The target was a bacterial DUF2200 domain-containing protein.

Target sequence: MNVFEMPTSKVLPLLKAKALKKGRTQDEFHAVVSWLTGYGAEDIEAMMDEDVPYGDFFRNAPCLNPNRALITGKVCGVAVESIEDPLMRELRYLDKLVDELAKGRPLEKICRA

Starting antibody Fv, numbered sequentially along each chain: VH: QVQLQESGPGLVKPSETLSLTCTVSGFLVSRHHLHWVRQAPGKGLEWLGVINQEGRTFYNTPFTSRLTISVDTSKNQFSLKLSSVTAADTAVYYCARLLAFVFDHWGQGTLVTVSS VL: EIVLTQSPDFQSVTPKEKVTITCRASQSSGTLLHWYQQKPDQSPKLLIKHNSTLVSGIPSRFSGSGSGTDFTLTINSLEAEDAATYYCQQIYDGQYTFGQGTKLEIK

Computed backbone of the complex, before any changes:
Amino acid sequence: MNVFEMPTSKVLPLLKAKALKKGRTQDEFHAVVSWLTGYGAEDIEAMMDEDVPYGDFFRNAPCLNPNRALITGKVCGVAVESIEDPLMRELRYLDKLVDELAKGRPLEKICRA
Amino acid sequence: QVQLQESGPGLVKPSETLSLTCTVSGFLVSRHHLHWVRQAPGKGLEWLGVINQEGRTFYNTPFTSRLTISVDTSKNQFSLKLSSVTAADTAVYYCARLLAFVFDHWGQGTLVTVSS
Amino acid sequence: EIVLTQSPDFQSVTPKEKVTITCRASQSSGTLLHWYQQKPDQSPKLLIKHNSTLVSGIPSRFSGSGSGTDFTLTINSLEAEDAATYYCQQIYDGQYTFGQGTKLEIK
């Protein structure tokens, strides 16, 4: 099953857990997701219980941050800036930011200005 | 209980600014995406725009030069201003909340007539 | 930009009949489609979310189906109270689009 077809309720909680396991807070996780997608904290938590395909989480994002284009670097062995498929790139941006959060990077560095 | 209520003048003169307020209870405007949708008499629903929880706005393309949506968190309200109105702006105006991709709660709507 | 085109614009229907309303997107967005019911002088009411999920409290005679560009709302055994205008709705690229509406009236 490709990642776009996985339920959001099966993917998004794993990303949250990755951050929380490394000592980050729920508020910090929400801030990162909100910065990227425009979802509010209440929306993010509501989506934790939705079985909508994970691709639709990105396709329906209310406000993708233009500064996401400043995100560079590898996640899962792939440089996010090299990804040609726009939807996969949006998904991998979030993976990259959560990875940075889990590695202790300050929020102000994660949320590119 | 979640409730939205539109208020404002029901009559606006052509070329003036239409101004409406949505008063919200049961949730905080600062935590949700808040929309304005209108419906001309006998016509379909037309989305106007949204203000998100960070105060960013996004407008339907035809309205970008005339529409302003704003929020007042201290009063738990958000507002619509539509400038330079014509008779074509006569409609019932709804405020609505979006959650998980759907408009789950709507105000009752308020008719605004644009007439001399 | 997405345009949602509903068919038919209007239908006069008999109780207990099966009614089918279609919604066609001008391009495939991959986004989910939602259906709202609006009775005269009332606010719209969410009926079906995410293509086919029936909202709690909505009668089981309503169902939604489809994907890509072609979506369908079905009322399997029409009741008199189902006389209303039905709208499909989709989000694409930050725009929230409604279909033009399908009005059902009882014969």
């Amino acid at each position: 099953m490709n990642v776009f077809e996985m339920p959001t309720s099966k993917v998004l909680p794993l990303l949250k857990a990755k951050a929380l396991k490394k000592g980050r807070t729920q508020d910090e996780f929400h801030a990162v997701v909100s910065w990227l997608t425009g979802y509010g904290a209440e929306d993010i938590e509501a989506m934790m219980d939705e079985d909508v395909p994970y691709g639709d989480f990105f396709r329906n994002a209310p406000c993708l941050n233009p500064n996401r284009a400043l995100i560079t670097g590898k996640v899962c062995g792939v440089a996010v800036e090299s990804i040609e498929d726009p939807l996969m790139r949006e998904l991998r941006y979030l993976d990259k930011l959560v990875d940075e959060l889990a590695k202790g990077r300050p929020l102000e560095k994660i949320c590119r200005a | 209980q979640v409730q939205l209520q539109e208020s404002g003048p029901g009559l606006v003169k052509p070329s003036e600014t239409l101004s409406l307020t949505c008063t919200v209870s049961g949730f905080l405007v600062s935590r949700h995406h808040l929309h304005w949708v209108r419906q001309a008499p006998g016509k379909g629903l037309e989305w106007l725009g949204v203000i998100n929880q960070e105060g960013r706005t996004f407008y339907n393309t035809p309205f970008t030069s005339r529409l302003t949506i704003s929020v007042d968190t201290s009063k738990n309200q958000f507002s619509l201003k539509l400038s330079s109105v014509t008779a074509a702006d006569t409609a019932v105006y709804y405020c609505a909340r979006l959650l998980a991709f759907v408009f789950d709660h709507w105000g009752q709507g308020t008719l605004v007539t644009v007439s001399s | 930009e997405i345009v949602l085109t509903q068919s038919p614009d209007f239908q006069s229907v008999t109780p207990k009949e099966k009614v089918t309303i279609t919604c066609r997107a001008s391009q495939s967005s991959g986004t989910l489609l939602h259906w709202y019911q609006q009775k005269p002088d009332q606010s719209p009411k969410l009926l079906i979310k995410h293509n086919s999920t029936l909202v709690s409290g909505i009668p089981s005679r309503f169902s939604g189906s489809g994907s890509g560009t072609d979506f369908t709302l079905t009322i399997n055994s029409l009741e008199a109270e189902d006389a209303a205008t039905y709208y499909c709705q989709q989000i694409y690229d930050g725009q929230y689009t409604f279909g033009q509406g399908t009005k059902l009236e009882i014969k």

All structures, and all judgments of whether a substitution strengthened, weakened or preserved binding, were computed rather than measured.

## VH F101->M

Let's talk about VH F101->M in CDR-H3: it was predicted to help binding greatly. The phenylalanine had rested against target Y39, M47 and N60. Methionine kept M47 and N60 but let go of Y39. Nearby, VL L32 gained a backbone hydrogen bond to target N60, while VL T31 lost contact with target R59. A slimmer, more flexible side chain may have fitted this spot better than a rigid ring. This mutant became the running best.

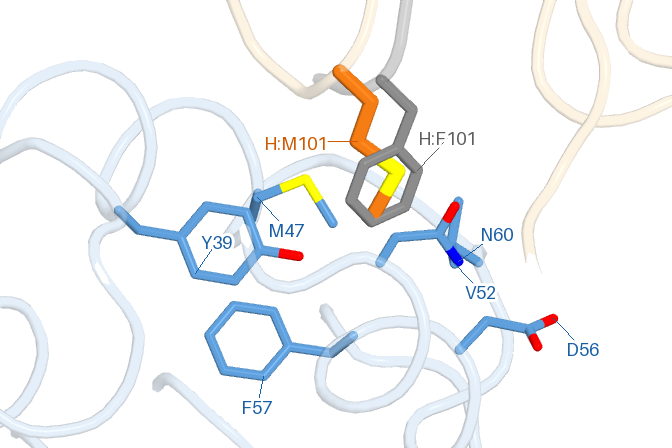
VH F101->M near target Y39, M47 and N60, with the old side chain gray, the new one orange and target residues blue. Here and below, any dashes link polar atoms that lie close in one sampled model; the discussion ignores those that don't recur across predictions.

## VL G30->I/L32->M

Where VL G30->I/L32->M was made in CDR-L1, predicted affinity fell sharply. Isoleucine, like the glycine before it, only grazed the target. The leucine had lain against target V52, D56 and N60, whereas methionine met P53 and D56 and lost the backbone hydrogen bond to N60. That loss may have mattered, but either substitution could have been responsible. Neither was kept.

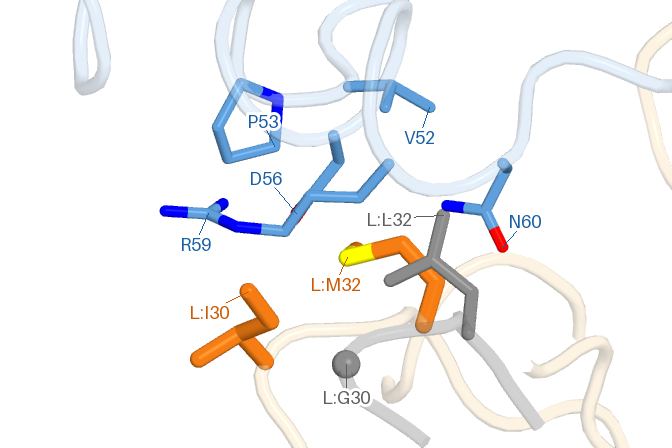
VL G30->I/L32->M beside target V52, P53, D56, R59 and N60.

## VH L99->Y/VL G94->D

VH L99->Y/VL G94->D gave what was expected to be a far poorer binder than the running best. In CDR-H3, leucine had touched target E42, D43 and A46 along a helix, and tyrosine lost D43. In CDR-L3, aspartate brushed target P62 and C63, bringing a charge with no evident partner. Renewed contact between VH M101 and target Y39 did not compensate, and the mutant was dropped.

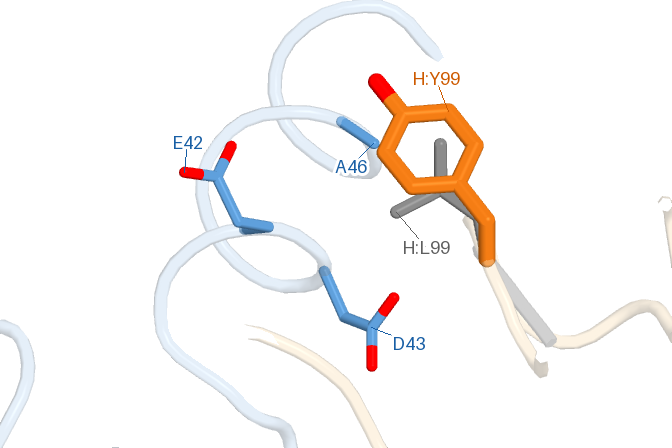
VH L99->Y beside target E42, D43 and A46.

## VH Q53->L/VL G94->Y

Predicted affinity for the VH Q53->L/VL G94->Y mutant went up. Where glycine had made no steady contact, tyrosine lay against target P62 and C63 and hydrogen-bonded to the backbone of L64. In CDR-H2, glutamine had rested on target G40, while leucine only skimmed that loop. VH A100 gained contact with target M47, but VH R31 and L99 lost target E42 and A46, respectively.

Aromatic rings sit well against proline, so the tyrosine was the likelier contributor, although it was not tested alone. Both substitutions were carried forward.

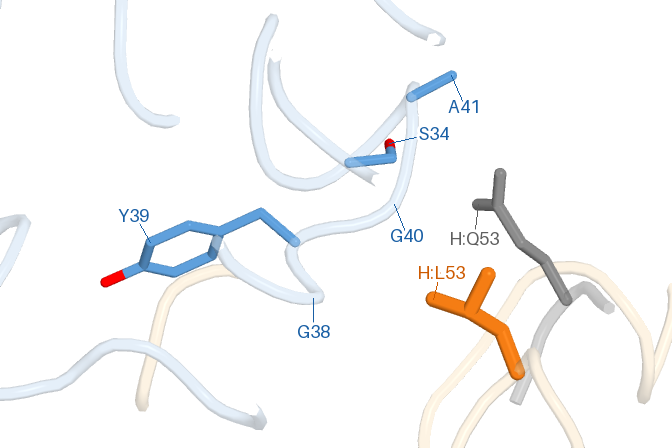
VH Q53->L beside target G38, Y39 and G40.

## VH N52->F/A100->S

Against the running best, VH N52->F/A100->S was predicted to leave a much poorer binder. In CDR-H2, phenylalanine turned a glancing contact with target C63 into fuller contact with P62 and C63, but VH F58 lost its own hold there. Serine preserved alanine's backbone hydrogen bond to target D43 and lost M47. The rings may have competed for space, or a hydroxyl may have suited the nonpolar methionine poorly. The pair was set aside.

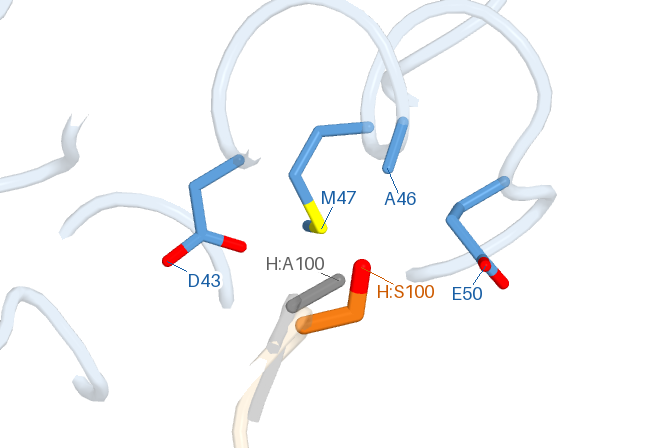
VH A100->S near target D43, A46, M47 and E50.

## VH L99->P

On its own, VH L99->P seemed to hurt modelled binding severely. Leucine had leaned against target E42 and D43. With proline, the complex could not be modelled reliably, so there were no new contacts to read. Proline shortens the side chain and constrains the backbone, either of which could have unsettled CDR-H3. Leucine stayed.

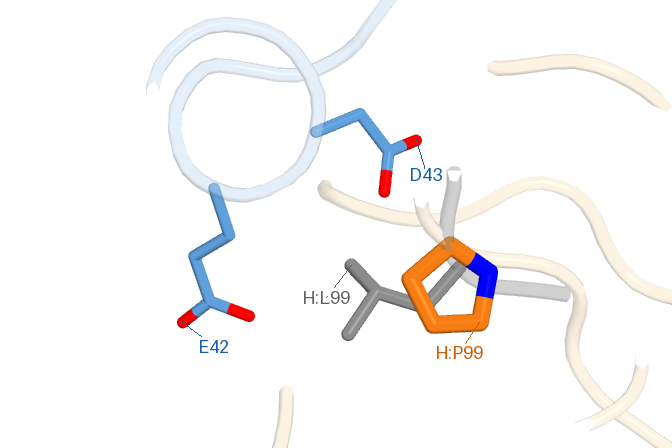
VH L99->P with target E42 and D43.

## VL L32->Q/N51->T

Let's turn to VL L32->Q/N51->T, which was predicted to help binding. Leucine had simply touched target V52 and D56, whereas glutamine met P53 and hydrogen-bonded to D56. VH M101 also picked up target V52. At VL position 51 in CDR-L2, neither residue made steady target contact.

An amide is a natural partner for an aspartate and plausibly explained the gain, though an indirect effect of the threonine could not be excluded. Both substitutions joined the running best.

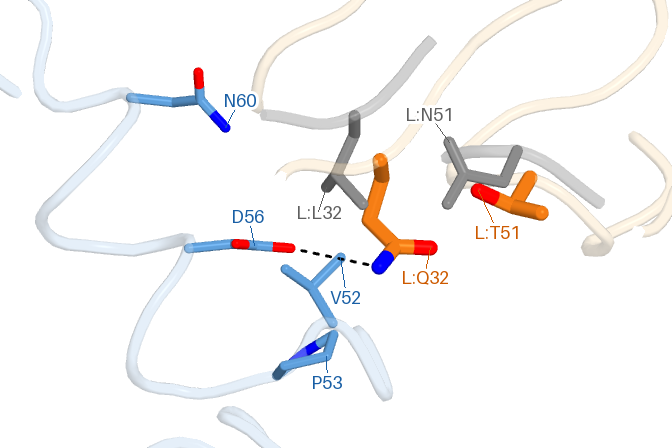
VL L32->Q/N51->T with target V52, P53, D56 and N60.

## VH R56->A/L99->T

With VH R56->A/L99->T in place, computed affinity dropped steeply. The CDR-H2 arginine had reached target C63, and the leucine had covered target E42 and D43. The mutant gave no trustworthy bound structure. Shortening both side chains may have removed support from separate parts of the interface, and neither substitution was retained.

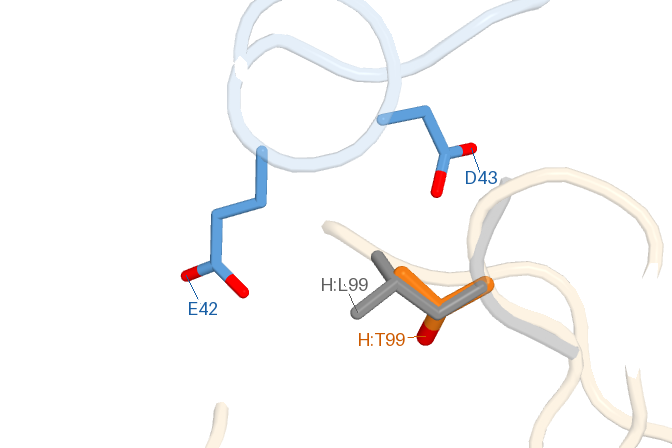
VH L99->T with target E42 and D43.

## VH L99->Q/VL G30->Y

VH L99->Q/VL G30->Y was, by prediction, likely a far poorer binder than the running best. It replaced the leucine against target E42 and D43 and the glycine whose backbone hydrogen-bonded to target R59. No dependable complex emerged. Glycine permits backbone shapes that tyrosine resists, but losing the leucine could equally have explained the result. The running best stood.

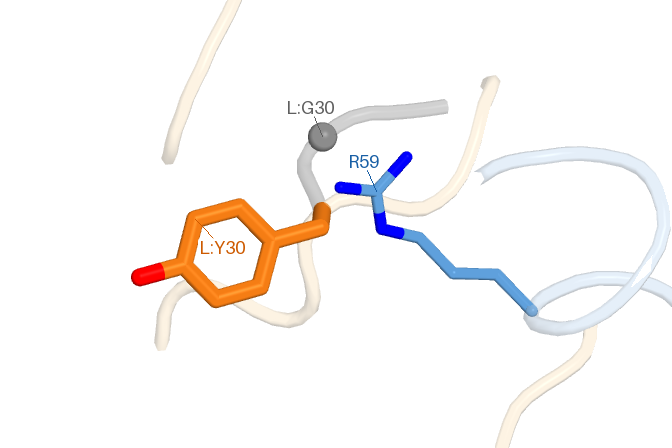
VL G30->Y with target R59.

## VH R31->D/VL I91->R

Predicted affinity for the VH R31->D/VL I91->R mutant stayed about the same. In CDR-H1, arginine had only grazed target A41 and E42, and aspartate made no steady contact. In CDR-L3, the new arginine kept isoleucine's contact with target N60 and added hydrogen bonds to the backbones of R59 and A61. Meanwhile, VH H33 lost its bond to the backbone of target G38. Gains and losses may have cancelled, and the mutant was not adopted.

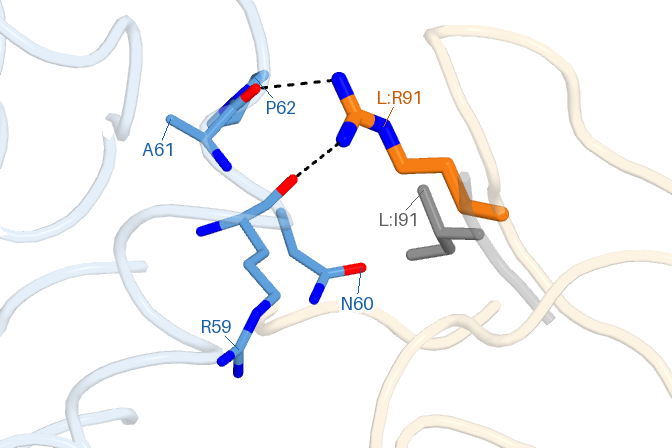
VL I91->R beside target R59, N60, A61 and P62.

## VH A100->W/VL T31->R

Compared with the running best, VH A100->W/VL T31->R was predicted to bind far more weakly. Alanine had sat against target M47 with its backbone bonded to D43, while threonine had touched target R59 and N60. The mutant could not be placed on the target with confidence. Tryptophan may have been too bulky, or arginine may have been repelled by target R59. Both were discarded.

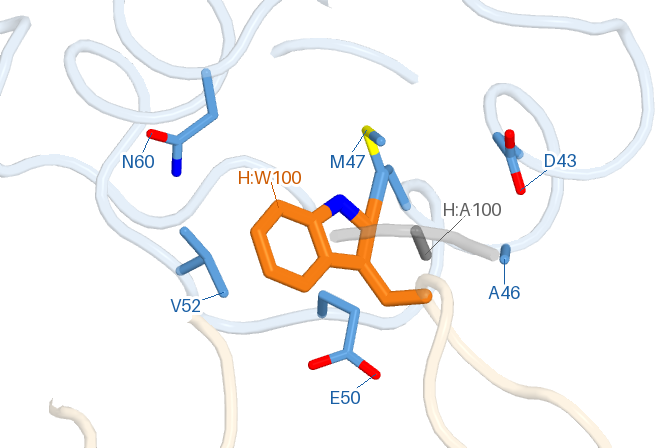
VH A100->W with target D43, A46, M47 and E50.

## VH L53->Y/F58->Y

VH L53->Y/F58->Y appeared to hurt computed binding badly. Tyrosine at position 53 spread over target S34, G38, Y39 and G40, where leucine had made only light contact, and position 58 still touched target C63. However, VH H33 lost its hydrogen bond to the backbone of target G38, and VH R56 lost target C63. Added bulk in CDR-H2 may have won local contact at its neighbours' expense. The pair was not kept.

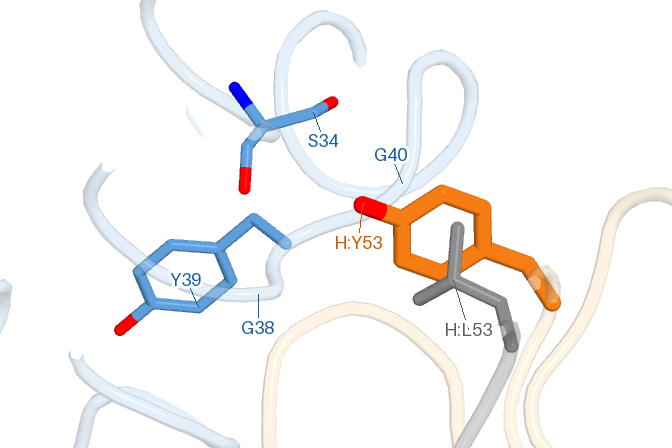
VH L53->Y beside target S34, G38, Y39 and G40.

## VH L99->H/VL Y94->V

Consider VH L99->H/VL Y94->V, which was predicted to hurt binding greatly. No reliable bound arrangement was found. Valine lacks the ring and hydroxyl with which tyrosine had engaged target P62, C63 and L64, and histidine is a more polar, differently shaped stand-in for the leucine at target E42 and D43. Their effects could not be separated, and the running best was unchanged.

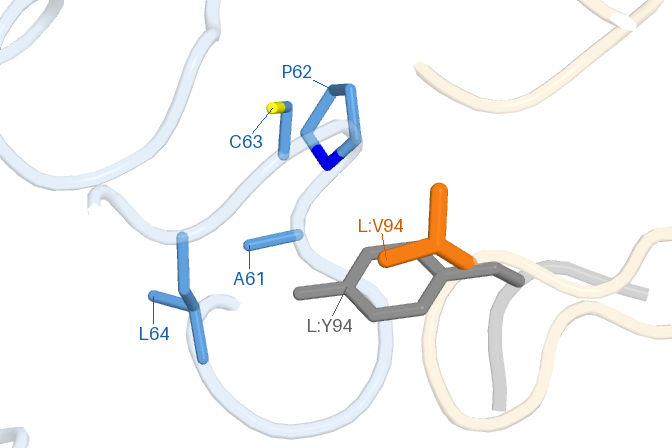
VL Y94->V with target A61, P62, C63 and L64.

## VL K49->L

Where VL K49->L was made, predicted affinity plunged. This framework lysine had formed a salt bridge with target E50, which uncharged leucine cannot do. The mutant's placement was too uncertain to interpret, but the lone substitution suggested that this charge pair mattered, even though the lysine lay outside the CDRs. Lysine was retained.

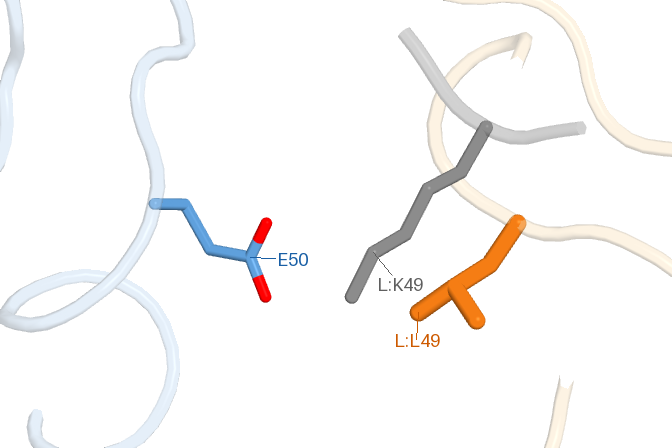
VL K49->L with target E50.

## VH L98->G/VL Y94->H

VH L98->G/VL Y94->H was expected to be a much poorer binder than the running best. Histidine hydrogen-bonded to the backbone of target P62, but gave up tyrosine's snug fit against P62 and C63 and its bond to L64. At VH position 98, leucine and glycine alike only skimmed target D43, while VH M101 traded target V52 for Y39. The smaller ring may have covered the target loop less well, or glycine may have loosened CDR-H3. Neither was carried forward.

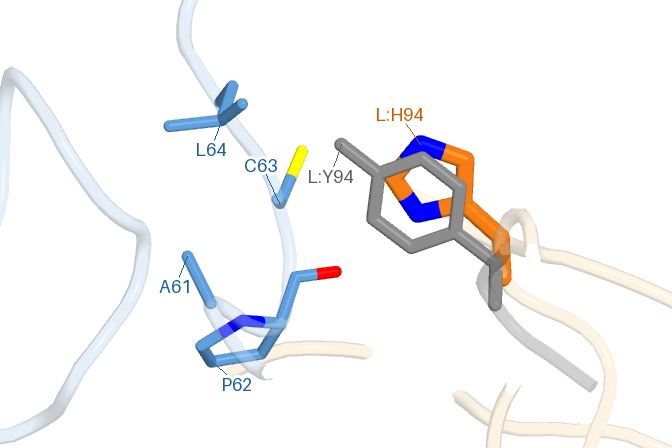
VL Y94->H beside target A61, P62, C63 and L64.

## VH M101->N

Predicted affinity for the VH M101->N mutant was essentially unchanged. Methionine had nestled among target M47, V52 and N60, whereas asparagine hydrogen-bonded to target Y39 and the backbone of N60. VL I91 also exchanged its packing against target N60 for a backbone hydrogen bond. Polar bonds apparently made up for the lost packing, and the running best kept its methionine.

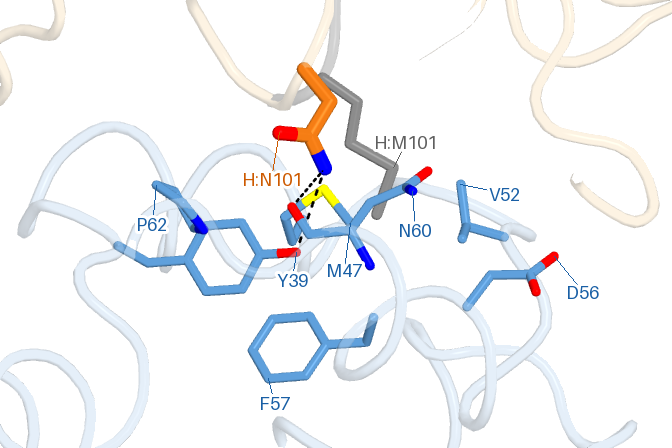
VH M101->N among target Y39, M47, V52 and N60.

## The overall best design

The best design combined VH Q53->L/F101->M with VL L32->Q/N51->T/G94->Y. It was predicted to bind far better than the start, and its interface was modelled with confidence.

Its sequence: VH: QVQLQESGPGLVKPSETLSLTCTVSGFLVSRHHLHWVRQAPGKGLEWLGVINLEGRTFYNTPFTSRLTISVDTSKNQFSLKLSSVTAADTAVYYCARLLAMVFDHWGQGTLVTVSS VL: EIVLTQSPDFQSVTPKEKVTITCRASQSSGTQLHWYQQKPDQSPKLLIKHTSTLVSGIPSRFSGSGSGTDFTLTINSLEAEDAATYYCQQIYDYQYTFGQGTKLEIK

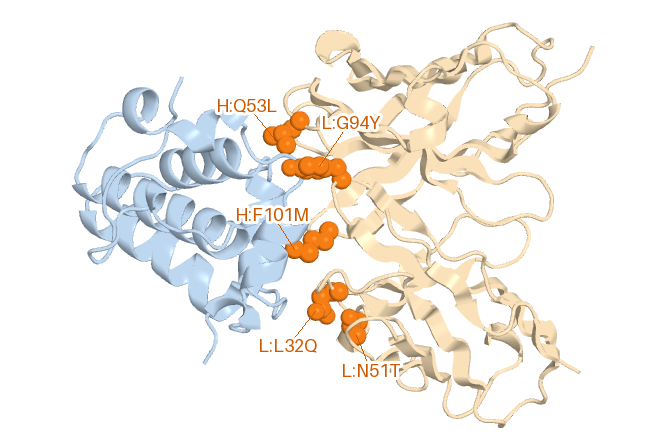
The whole final complex, with the target pale blue, the binder pale orange and side chains that differ from the start as orange spheres.

## What this target wants from a binder

Along the target helix bearing E42, D43 and M47, the predictions favored leucine at VH 99 and a small alanine at VH 100. Every mutant replacing that leucine fared far worse, although only proline was tested alone. At VH 101, methionine outdid phenylalanine and asparagine did about as well as methionine, suggesting that modest size mattered more than polarity.

On VL, they favored partners for the target's acids: lysine at 49 for E50 and glutamine at 32 for D56. They also favored tyrosine at VL 94 against the target loop from P62 to L64. The evidence for the glutamine and tyrosine came from paired substitutions, as did the case for keeping VL G30 and T31 small beside target R59 and N60.

The predictions argued against removing the salt bridge at VL 49, putting proline at VH 99 and, less directly, adding aromatic bulk at VH 52, 53 or 100. Extra contacts brought no predicted benefit when established ones were lost, such as VH H33 with target G38, or VH R56 and F58 with target C63.